Client: One lysine on a helix of my target sits ringed by antibody residues. The target is a sigma factor-like helix-turn-helix DNA-binding protein from Clostridium baratii, and the binder is an antibody Fv.

Target: MDKDLLKKTEELLKNYNILLAEIKYLDDESELKEKKNLKLKLDIAIDSLEKNDRKVMKLRYLSDKKSTWKEISKEVNLSESCCRQTVKNRALKHICNIIYEKSFKFTS

Starting Fv: VH: EVKLVESGPELKKPGETVKISCKASGFTNITYRQNWVKQAPGKGLKWMGWIYLLNDKTTYADDFKGRFAFSLETSASTAYLQINNLKNEDTATYFCARKQTLDYGFAYWGQGTTLTVSS VL: DIVMTQAPATLSVTPGDRVSLSCRASQSIKNRLYWYQQKSHESPRLLLKYASELASGIPSRFSGSGSGSDFTLTINSVEPEDVGMYYCQNNRNGRYTFGGGTKLEIK

Folding the sequences together gives this model.
Amino acid sequence: MDKDLLKKTEELLKNYNILLAEIKYLDDESELKEKKNLKLKLDIAIDSLEKNDRKVMKLRYLSDKKSTWKEISKEVNLSESCCRQTVKNRALKHICNIIYEKSFKFTS
Amino acid sequence: EVKLVESGPELKKPGETVKISCKASGFTNITYRQNWVKQAPGKGLKWMGWIYLLNDKTTYADDFKGRFAFSLETSASTAYLQINNLKNEDTATYFCARKQTLDYGFAYWGQGTTLTVSS
Amino acid sequence: DIVMTQAPATLSVTPGDRVSLSCRASQSIKNRLYWYQQKSHESPRLLLKYASELASGIPSRFSGSGSGSDFTLTINSVEPEDVGMYYCQNNRNGRYTFGGGTKLEIK
């Protein structure tokens, strides 16, 4: 997995709410189509995460008040290190594969 | 602090190649298009095209198809403009520019890189 | 690409004058018209968004009007610091072409 693509994937998650706002207000068909397609892929990728991984990533990146790793650790009953390193890295790789891989198939 | 910083002045001869850099700092979103703009001495602004930070997709203005190539180095937060087979008419200041979120205007500009092509 | 045409090429004025700069698009761009100011030896600065909305930090003496294909930038009372080049830009179709510019100078 390309480290640059993992970095782009994390930045995309950090800016999820900005993406939502851009889609709401764009009227350039080309740019709007790009943003809508990106949102669709991102939503599919997030929804296909394992239950705990999905909860961690939503709390860290997608909520209006983004949770600290300490707060997330308590919510999912995992160590802070596990959330920040193991869960985050696994989830980012999963999301990255969907965003950047045309042949990626969803797992349930 | 949000800013775009370009590489320094270049002096080249016709037929050579130049690579101009634009380093971004303070930007956290990758769903932006990095634009390039040419301004020949005493002339107006000409939009050259953009590269999409997310996936490296490029678009070039009609007058800039061929000898011009945009690229990214994500690990260095840097965009590049390469001009091959330089011509005297490539003498200009080259700006990089980005839109501000939700406003769609070019709110952020580099300081410009002056390129001189002379024999 | 959409061609943006500006007039006049040069506008010589006295401080305090009310001036208007014209920009025409070769096809409708709705209100996706942006204005920039470029002072000598500087990078361009965003003045107006959506044809008429002031960008952050821009004085209220600047105003814009128009939609579709005909647009106007107005400076209600020119100040000496307003000397420079003014560019309109299409921002409708993902191809961000500029007009040729209007030079504003003091007599």
């Amino acid at each position: 997995m390309d480290k640059d693509l993992l970095k782009k994937t994390e930045e995309l998650l950090k800016n999820y709410n900005i993406l939502l706002a851009e889609i709401k207000y764009l009227d350039d068909e080309s740019e709007l189509k790009e943003k809508k397609n990106l949102k669709l892929k991102l939503d599919i990728a997030i929804d296909s995460l394992e239950k705990n991984d999905r909860k961690v990533m939503k709390l860290r990146y997608l909520s209006d008040k983004k949770s600290t790793w300490k707060e997330i650790s308590k919510e999912v009953n995992l160590s802070e290190s596990c959330c920040r390193q193991t869960v985050k890295n696994r989830a980012l790789k999963h999301i990255c594969n969907i965003i950047y891989e045309k042949s990626f198939k969803f797992t349930s | 602090e949000v800013k775009l910083v370009e590489s320094g002045p270049e002096l080249k001869k016709p037929g050579e190649t130049v690579k101009i850099s634009c380093k971004a700092s303070g930007f956290t979103n990758i769903t932006y298009r990095q634009n390039w703009v040419k301004q020949a001495p005493g002339k107006g602004l000409k939009w050259m095209g953009w590269i999409y930070l997310l996936n490296d997709k490029t678009t070039y203005a009609d007058d800039f198809k061929g000898r011009f190539a945009f690229s990214l180095e994500t690990s260095a937060s840097t965009a590049y403009l390469q001009i091959n087979n330089l011509k005297n008419e490539d003498t200009a200041t080259y700006f990089c520019a980005r839109k501000q979120t939700l406003d769609y205007g070019f709110a952020y500009w580099g300081q410009g890189t002056t390129l001189t092509v002379s024999s | 690409d959409i061609v943006m045409t500006q007039a006049p090429a040069t506008l010589s004025v006295t401080p305090g004058d009310r001036v208007s700069l014209s920009c025409r698009a070769s096809q409708s761009i709705k209100n996706r018209l942006y204005w920039y100011q470029q002072k000598s030896h500087e990078s361009p600065r965003l003045l107006l968004k959506y044809a008429s909305e002031l960008a952050s930090g821009i004085p209220s003496r600047f105003s814009g009007s128009g939609s579709g294909s005909d647009f106007t930038l107005t400076i209600n009372s020119v100040e000496p610091e307003d000397v420079g080049m003014y560019y309109c830009q299409n921002n409708r179709n993902g191809r961000y072409t500029f007009g040729g510019g209007t030079k504003l100078e003091i007599k």

Consultant: That is target K8, numbering sequentially along each chain, the antibody's included. Every structure and binding outcome here is a computational estimate, and none has been measured. Heavy D56 forms a salt bridge with K8, while heavy I30 lies against it. Elsewhere, heavy R33 and K99 pair with target E34 and E31, and heavy L102 rests on target A21 and E22. Each mutant is built on and compared with the best design so far, the reference.

Client: Frankly, is heavy Y52->R bad news for binding?

Consultant: Yes, predicted binding suffers badly. This CDR-H2 tyrosine only grazes target E34 and L38, and the arginine cannot be placed reliably. A positive charge near target K35 may be unwelcome, but that is a guess.

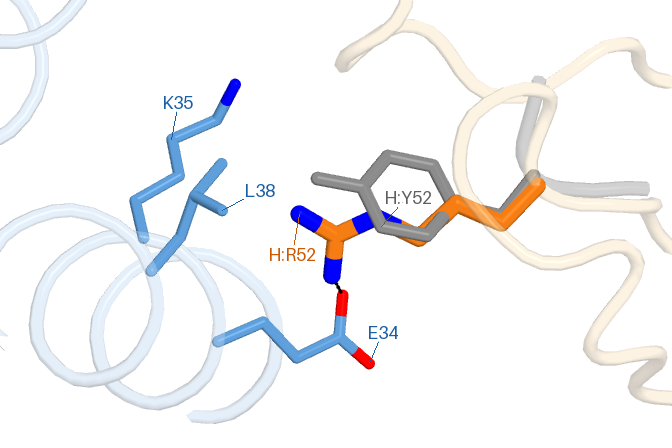
Heavy Y52->R is shown with the old side chain gray, the new one orange, and target E34, K35 and L38 blue. In every panel, a dashed line is a polar contact in that particular model; the text goes by what most predictions agree on, which may be fewer bonds.

Client: Is complex formation favoured or disfavoured by heavy T101->P?

Consultant: Favoured, by prediction, so this becomes the reference. The threonine brushes target I18 and E22, the proline only E22. Around it, heavy K99 switches its salt bridge from target E31 to E22, which also gains packing from heavy Y32 and a backbone hydrogen bond from heavy L102. Heavy T31 loses its backbone bond to target K35. Proline restricts the backbone and may hold CDR-H3 in a useful shape.

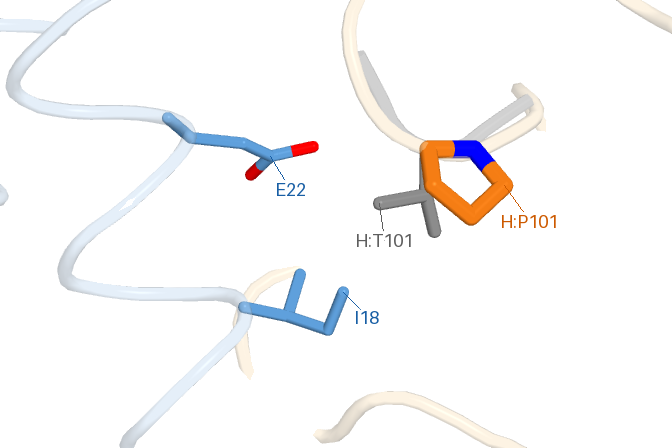
Heavy T101->P is shown beside target I18 and E22.

Client: What's the likely effect of heavy P101->V?

Consultant: A large predicted loss in binding. Valine packs against target I18 and some earlier contacts return, but heavy L102 loses its backbone bond to target E22. Loop shape seems to matter more here than added packing.

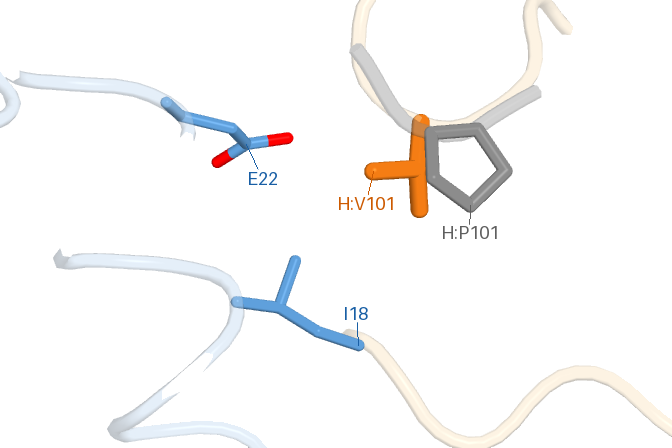
Heavy P101->V appears with target I18 and E22.

Client: Is heavy Y52->G a gain-of-affinity mutation?

Consultant: No, computed affinity is about unchanged, and tyrosine stays. Its packing on target E34 goes, but heavy K57 pairs with E34, and light N93 and G94 make backbone bonds to target S30, perhaps compensating. The ring looks dispensable, so the earlier loss probably comes from adding arginine.

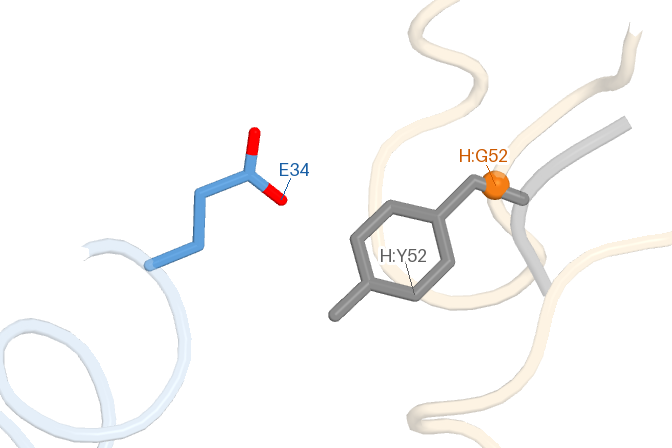
Heavy Y52->G is drawn next to target E34.

Client: Would heavy L102->F tighten or loosen the grip?

Consultant: Loosen it, as modelled. Phenylalanine keeps leucine's contacts with target A21 and E22 and adds Y25, while heavy Y52 comes off target E34. The contacts don't clearly explain the loss, though the larger ring may fit the helix less well.

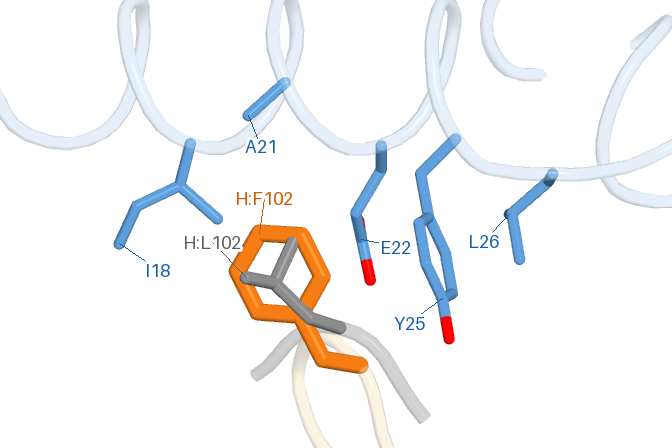
Heavy L102->F is shown among target I18, A21, E22, Y25 and L26.

Client: Is heavy L53->I worth synthesizing if I want tighter binding?

Consultant: No, it is predicted to bind worse. Both residues make a backbone hydrogen bond to target K8, so that contact offers no explanation. Isoleucine branches closer to the backbone, which might strain CDR-H2.

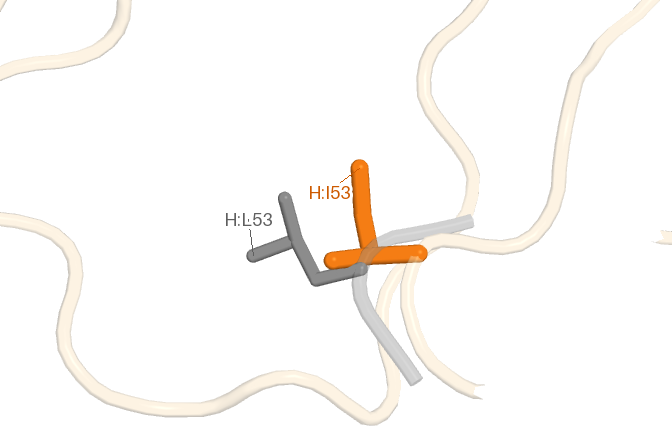
Heavy L53->I is shown with no target residue close enough to draw.

Client: Is light G94->K bad news?

Consultant: No, good news: predicted binding rises, and it joins heavy P101 in the reference. The CDR-L3 glycine hardly reaches target D28. Lysine hydrogen-bonds to target S30, lies along E31 and forms a salt bridge with E34. A long, positive side chain plausibly suits this acidic stretch.

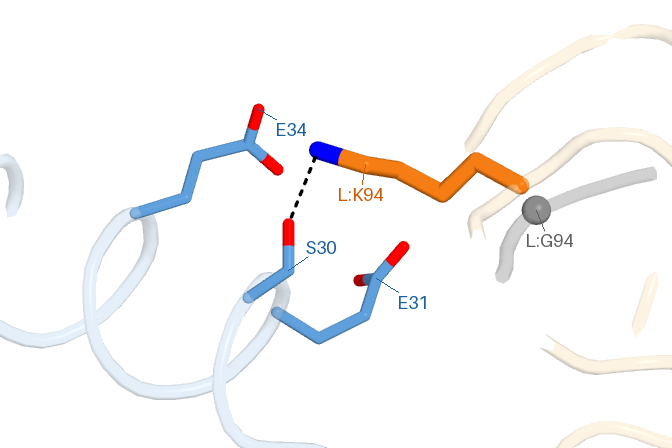
Light G94->K appears with target S30, E31 and E34.

Client: Does light R32->K favour or disfavour the complex?

Consultant: It is computed to disfavour it. The CDR-L1 arginine pairs with target D28, whereas lysine still touches D28 but pairs with D27. Heavy K99 and L102 also lose their bonds to target E22. Charge alone seems insufficient, and arginine's broad tip may help position the antibody.

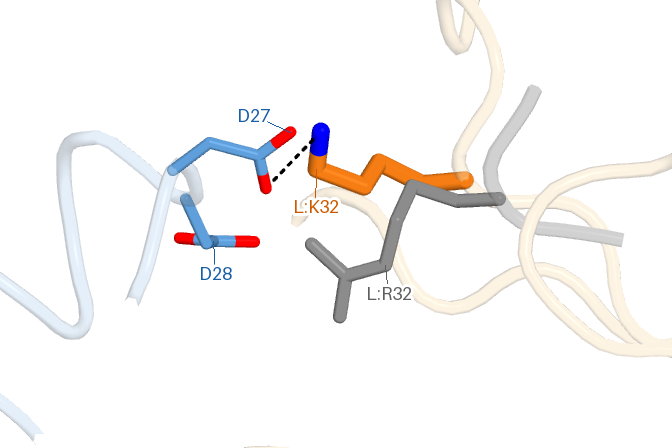
Light R32->K is drawn beside target D27 and D28.

Client: What should I expect from heavy R33->Y?

Consultant: Expect a loss in binding. This CDR-H1 arginine forms salt bridges with target E31 and E34, while tyrosine offers only a hydrogen bond to E34. A neutral ring probably serves these acids less well.

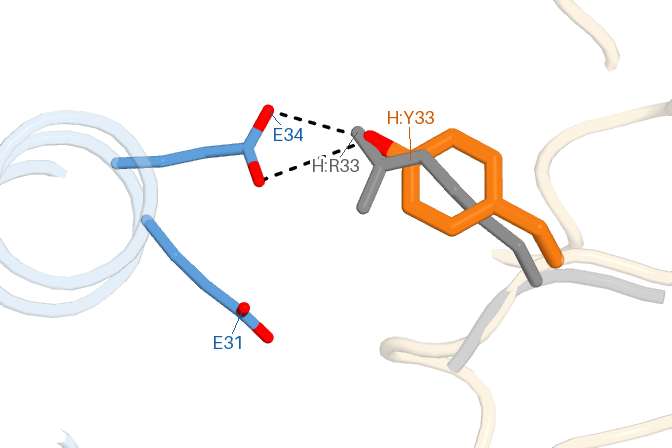
Heavy R33->Y is shown with target E31 and E34.

Client: Does heavy K99->R gain affinity?

Consultant: No, predicted affinity is about the same, so lysine stays. Arginine preserves the salt bridge to target E22, though it also approaches the like charge of target K35.

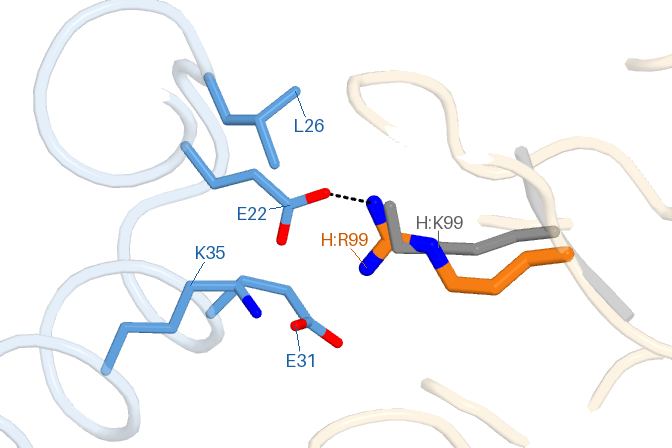
Heavy K99->R appears among target E22, L26, E31 and K35.

Client: And would heavy K99->H tighten the grip or loosen it?

Consultant: Loosen it greatly, by prediction. Histidine, shorter and mostly uncharged, makes no lasting target contact. The salt bridge to target E22 goes, as do hydrogen bonds from heavy L102 to E22 and heavy Y104 to target D28. Since arginine is tolerated, this position apparently needs reach and positive charge.

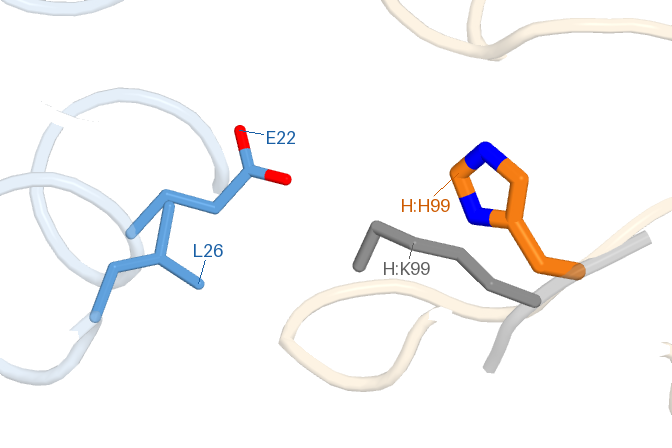
Heavy K99->H is drawn with target E22 and L26.

Client: Is the heavy N29->Y mutant worth making for tighter binding?

Consultant: Yes, likely worth it: modelled binding improves, and the reference takes it on. Asparagine hydrogen-bonds to target N15, while tyrosine instead lies against I18. Heavy F27 also settles on target K14 and N15, and heavy T28 on target E11. Covering a hydrophobic residue may seat CDR-H1 better along the helix.

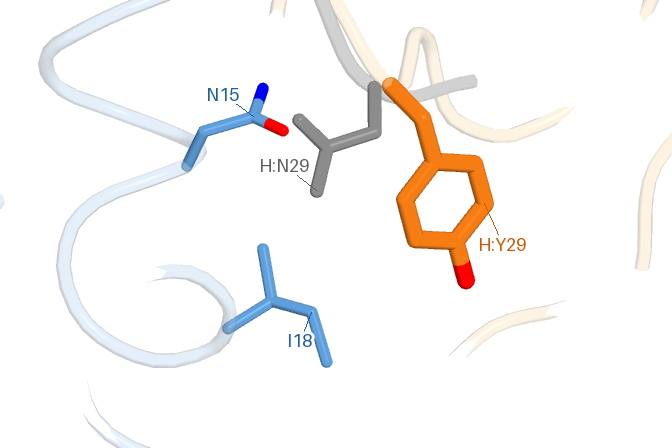
Heavy N29->Y is shown beside target N15 and I18.

Client: Straight answer, is heavy Y29->D bad news?

Consultant: Yes, computed binding suffers. Aspartate leaves target I18 for N15 and sits near the like charge of E22, while the new packing on target K14 and E11 disappears. Lost hydrophobic cover and repulsion could both contribute.

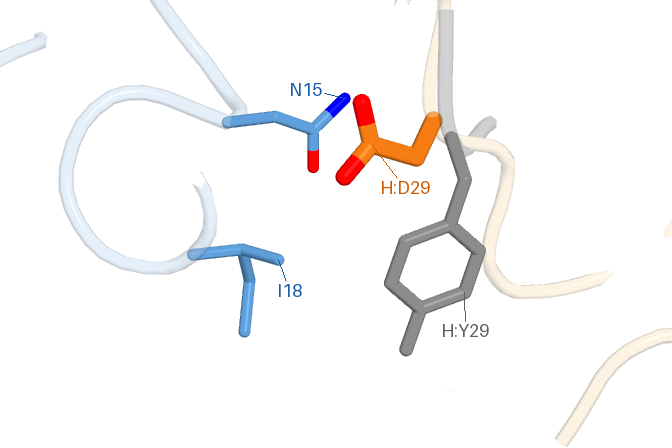
Heavy Y29->D appears with target N15 and I18.

Client: Is the complex favoured or disfavoured by heavy W50->F?

Consultant: Neither; predicted formation is essentially unaffected, and tryptophan stays. Neither ring touches the target consistently. Heavy R33 regains a salt bridge to target E31, without evident benefit.

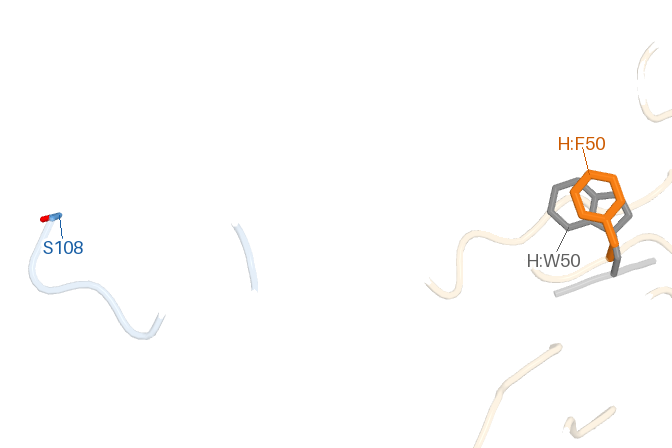
Heavy W50->F is drawn with target S108.

Client: What is heavy L54->H likely to do?

Consultant: It is expected to weaken binding. Both residues contact target L12 and L38 and make a backbone bond to Y100, though heavy F27 slips off target K14. I infer that those leucines prefer a nonpolar partner to a polar ring.

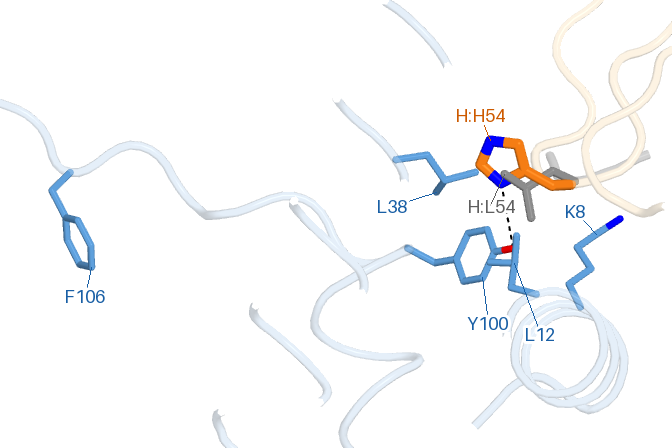
Heavy L54->H is shown among target K8, L12, L38, Y100 and F106.

Client: Does heavy D56->Q raise affinity?

Consultant: No, it reduces predicted affinity. Glutamine merely skims target K8 where aspartate forms a salt bridge, and heavy T74, in the framework, loses hold of target K7 and K8. The bridge apparently outweighs any repulsion between the aspartate and nearby target D4.

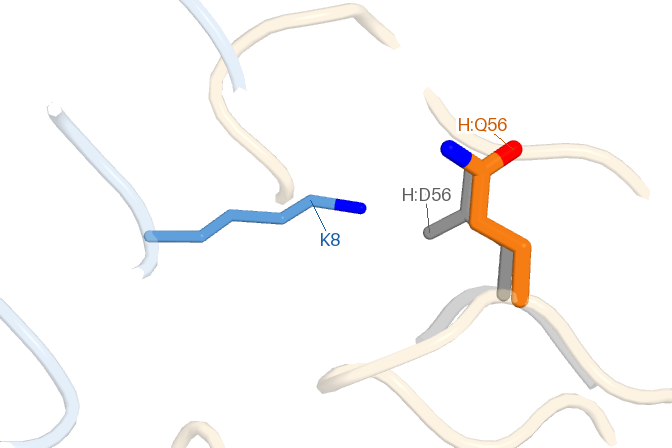
Heavy D56->Q appears next to target K8.

Client: Tighter or looser grip with heavy L102->D?

Consultant: Looser, as modelled. In this reference, leucine spreads across target I18, A21, E22 and Y25, whereas aspartate keeps no stable contact. A short acid probably suits neither that largely hydrophobic patch nor the charge of E22.

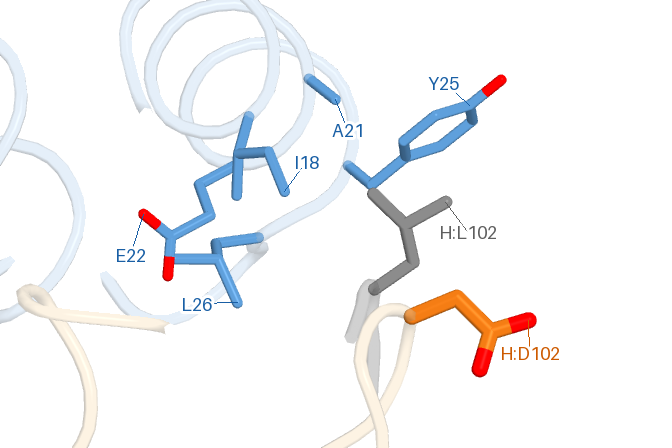
Heavy L102->D is drawn among target I18, A21, E22, Y25 and L26.

Client: Which design comes out best overall?

Consultant: Heavy T101->P + light G94->K + heavy N29->Y. It is predicted to bind far better than the start, with a confidently modelled interface.

Final Fv: VH: EVKLVESGPELKKPGETVKISCKASGFTYITYRQNWVKQAPGKGLKWMGWIYLLNDKTTYADDFKGRFAFSLETSASTAYLQINNLKNEDTATYFCARKQPLDYGFAYWGQGTTLTVSS VL: DIVMTQAPATLSVTPGDRVSLSCRASQSIKNRLYWYQQKSHESPRLLLKYASELASGIPSRFSGSGSGSDFTLTINSVEPEDVGMYYCQNNRNKRYTFGGGTKLEIK

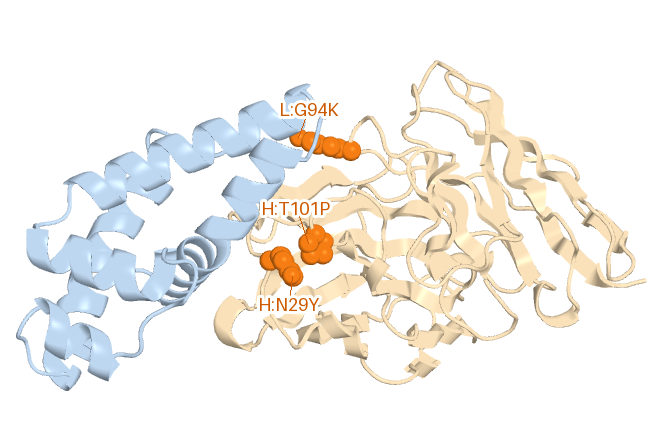
The final complex shows the target in pale blue and the binder in pale orange, with side chains that differ from the start as orange spheres.

Client: So what does this target want from a binder?

Consultant: The predictions favour long, positive side chains facing its acids: lysine or arginine at heavy 99 for target E22, heavy R33 for target E34, and light R32 for target D28. Light K94 helps too, although in the final model it retains only its packing on target E31. Target K8 calls for the opposite charge, supplied by heavy D56.

They also favour well-fitted hydrophobic cover on the helices: heavy Y29 on target I18, heavy L102 across target I18, A21 and Y25, and heavy L54 on target L12 and L38. Proline is preferred at heavy 101, probably for loop shape, and leucine at heavy 53.

For predicted binding, avoid above all arginine at heavy 52, valine at heavy 101 and histidine at heavy 99. Avoid also aspartate at heavy 29 or 102, histidine at heavy 54, and removing the charge at heavy 33 or 56. Even conservative mutations, such as light R32->K or heavy L102->F, can cost predicted affinity, so match each side chain's shape as well as its chemistry.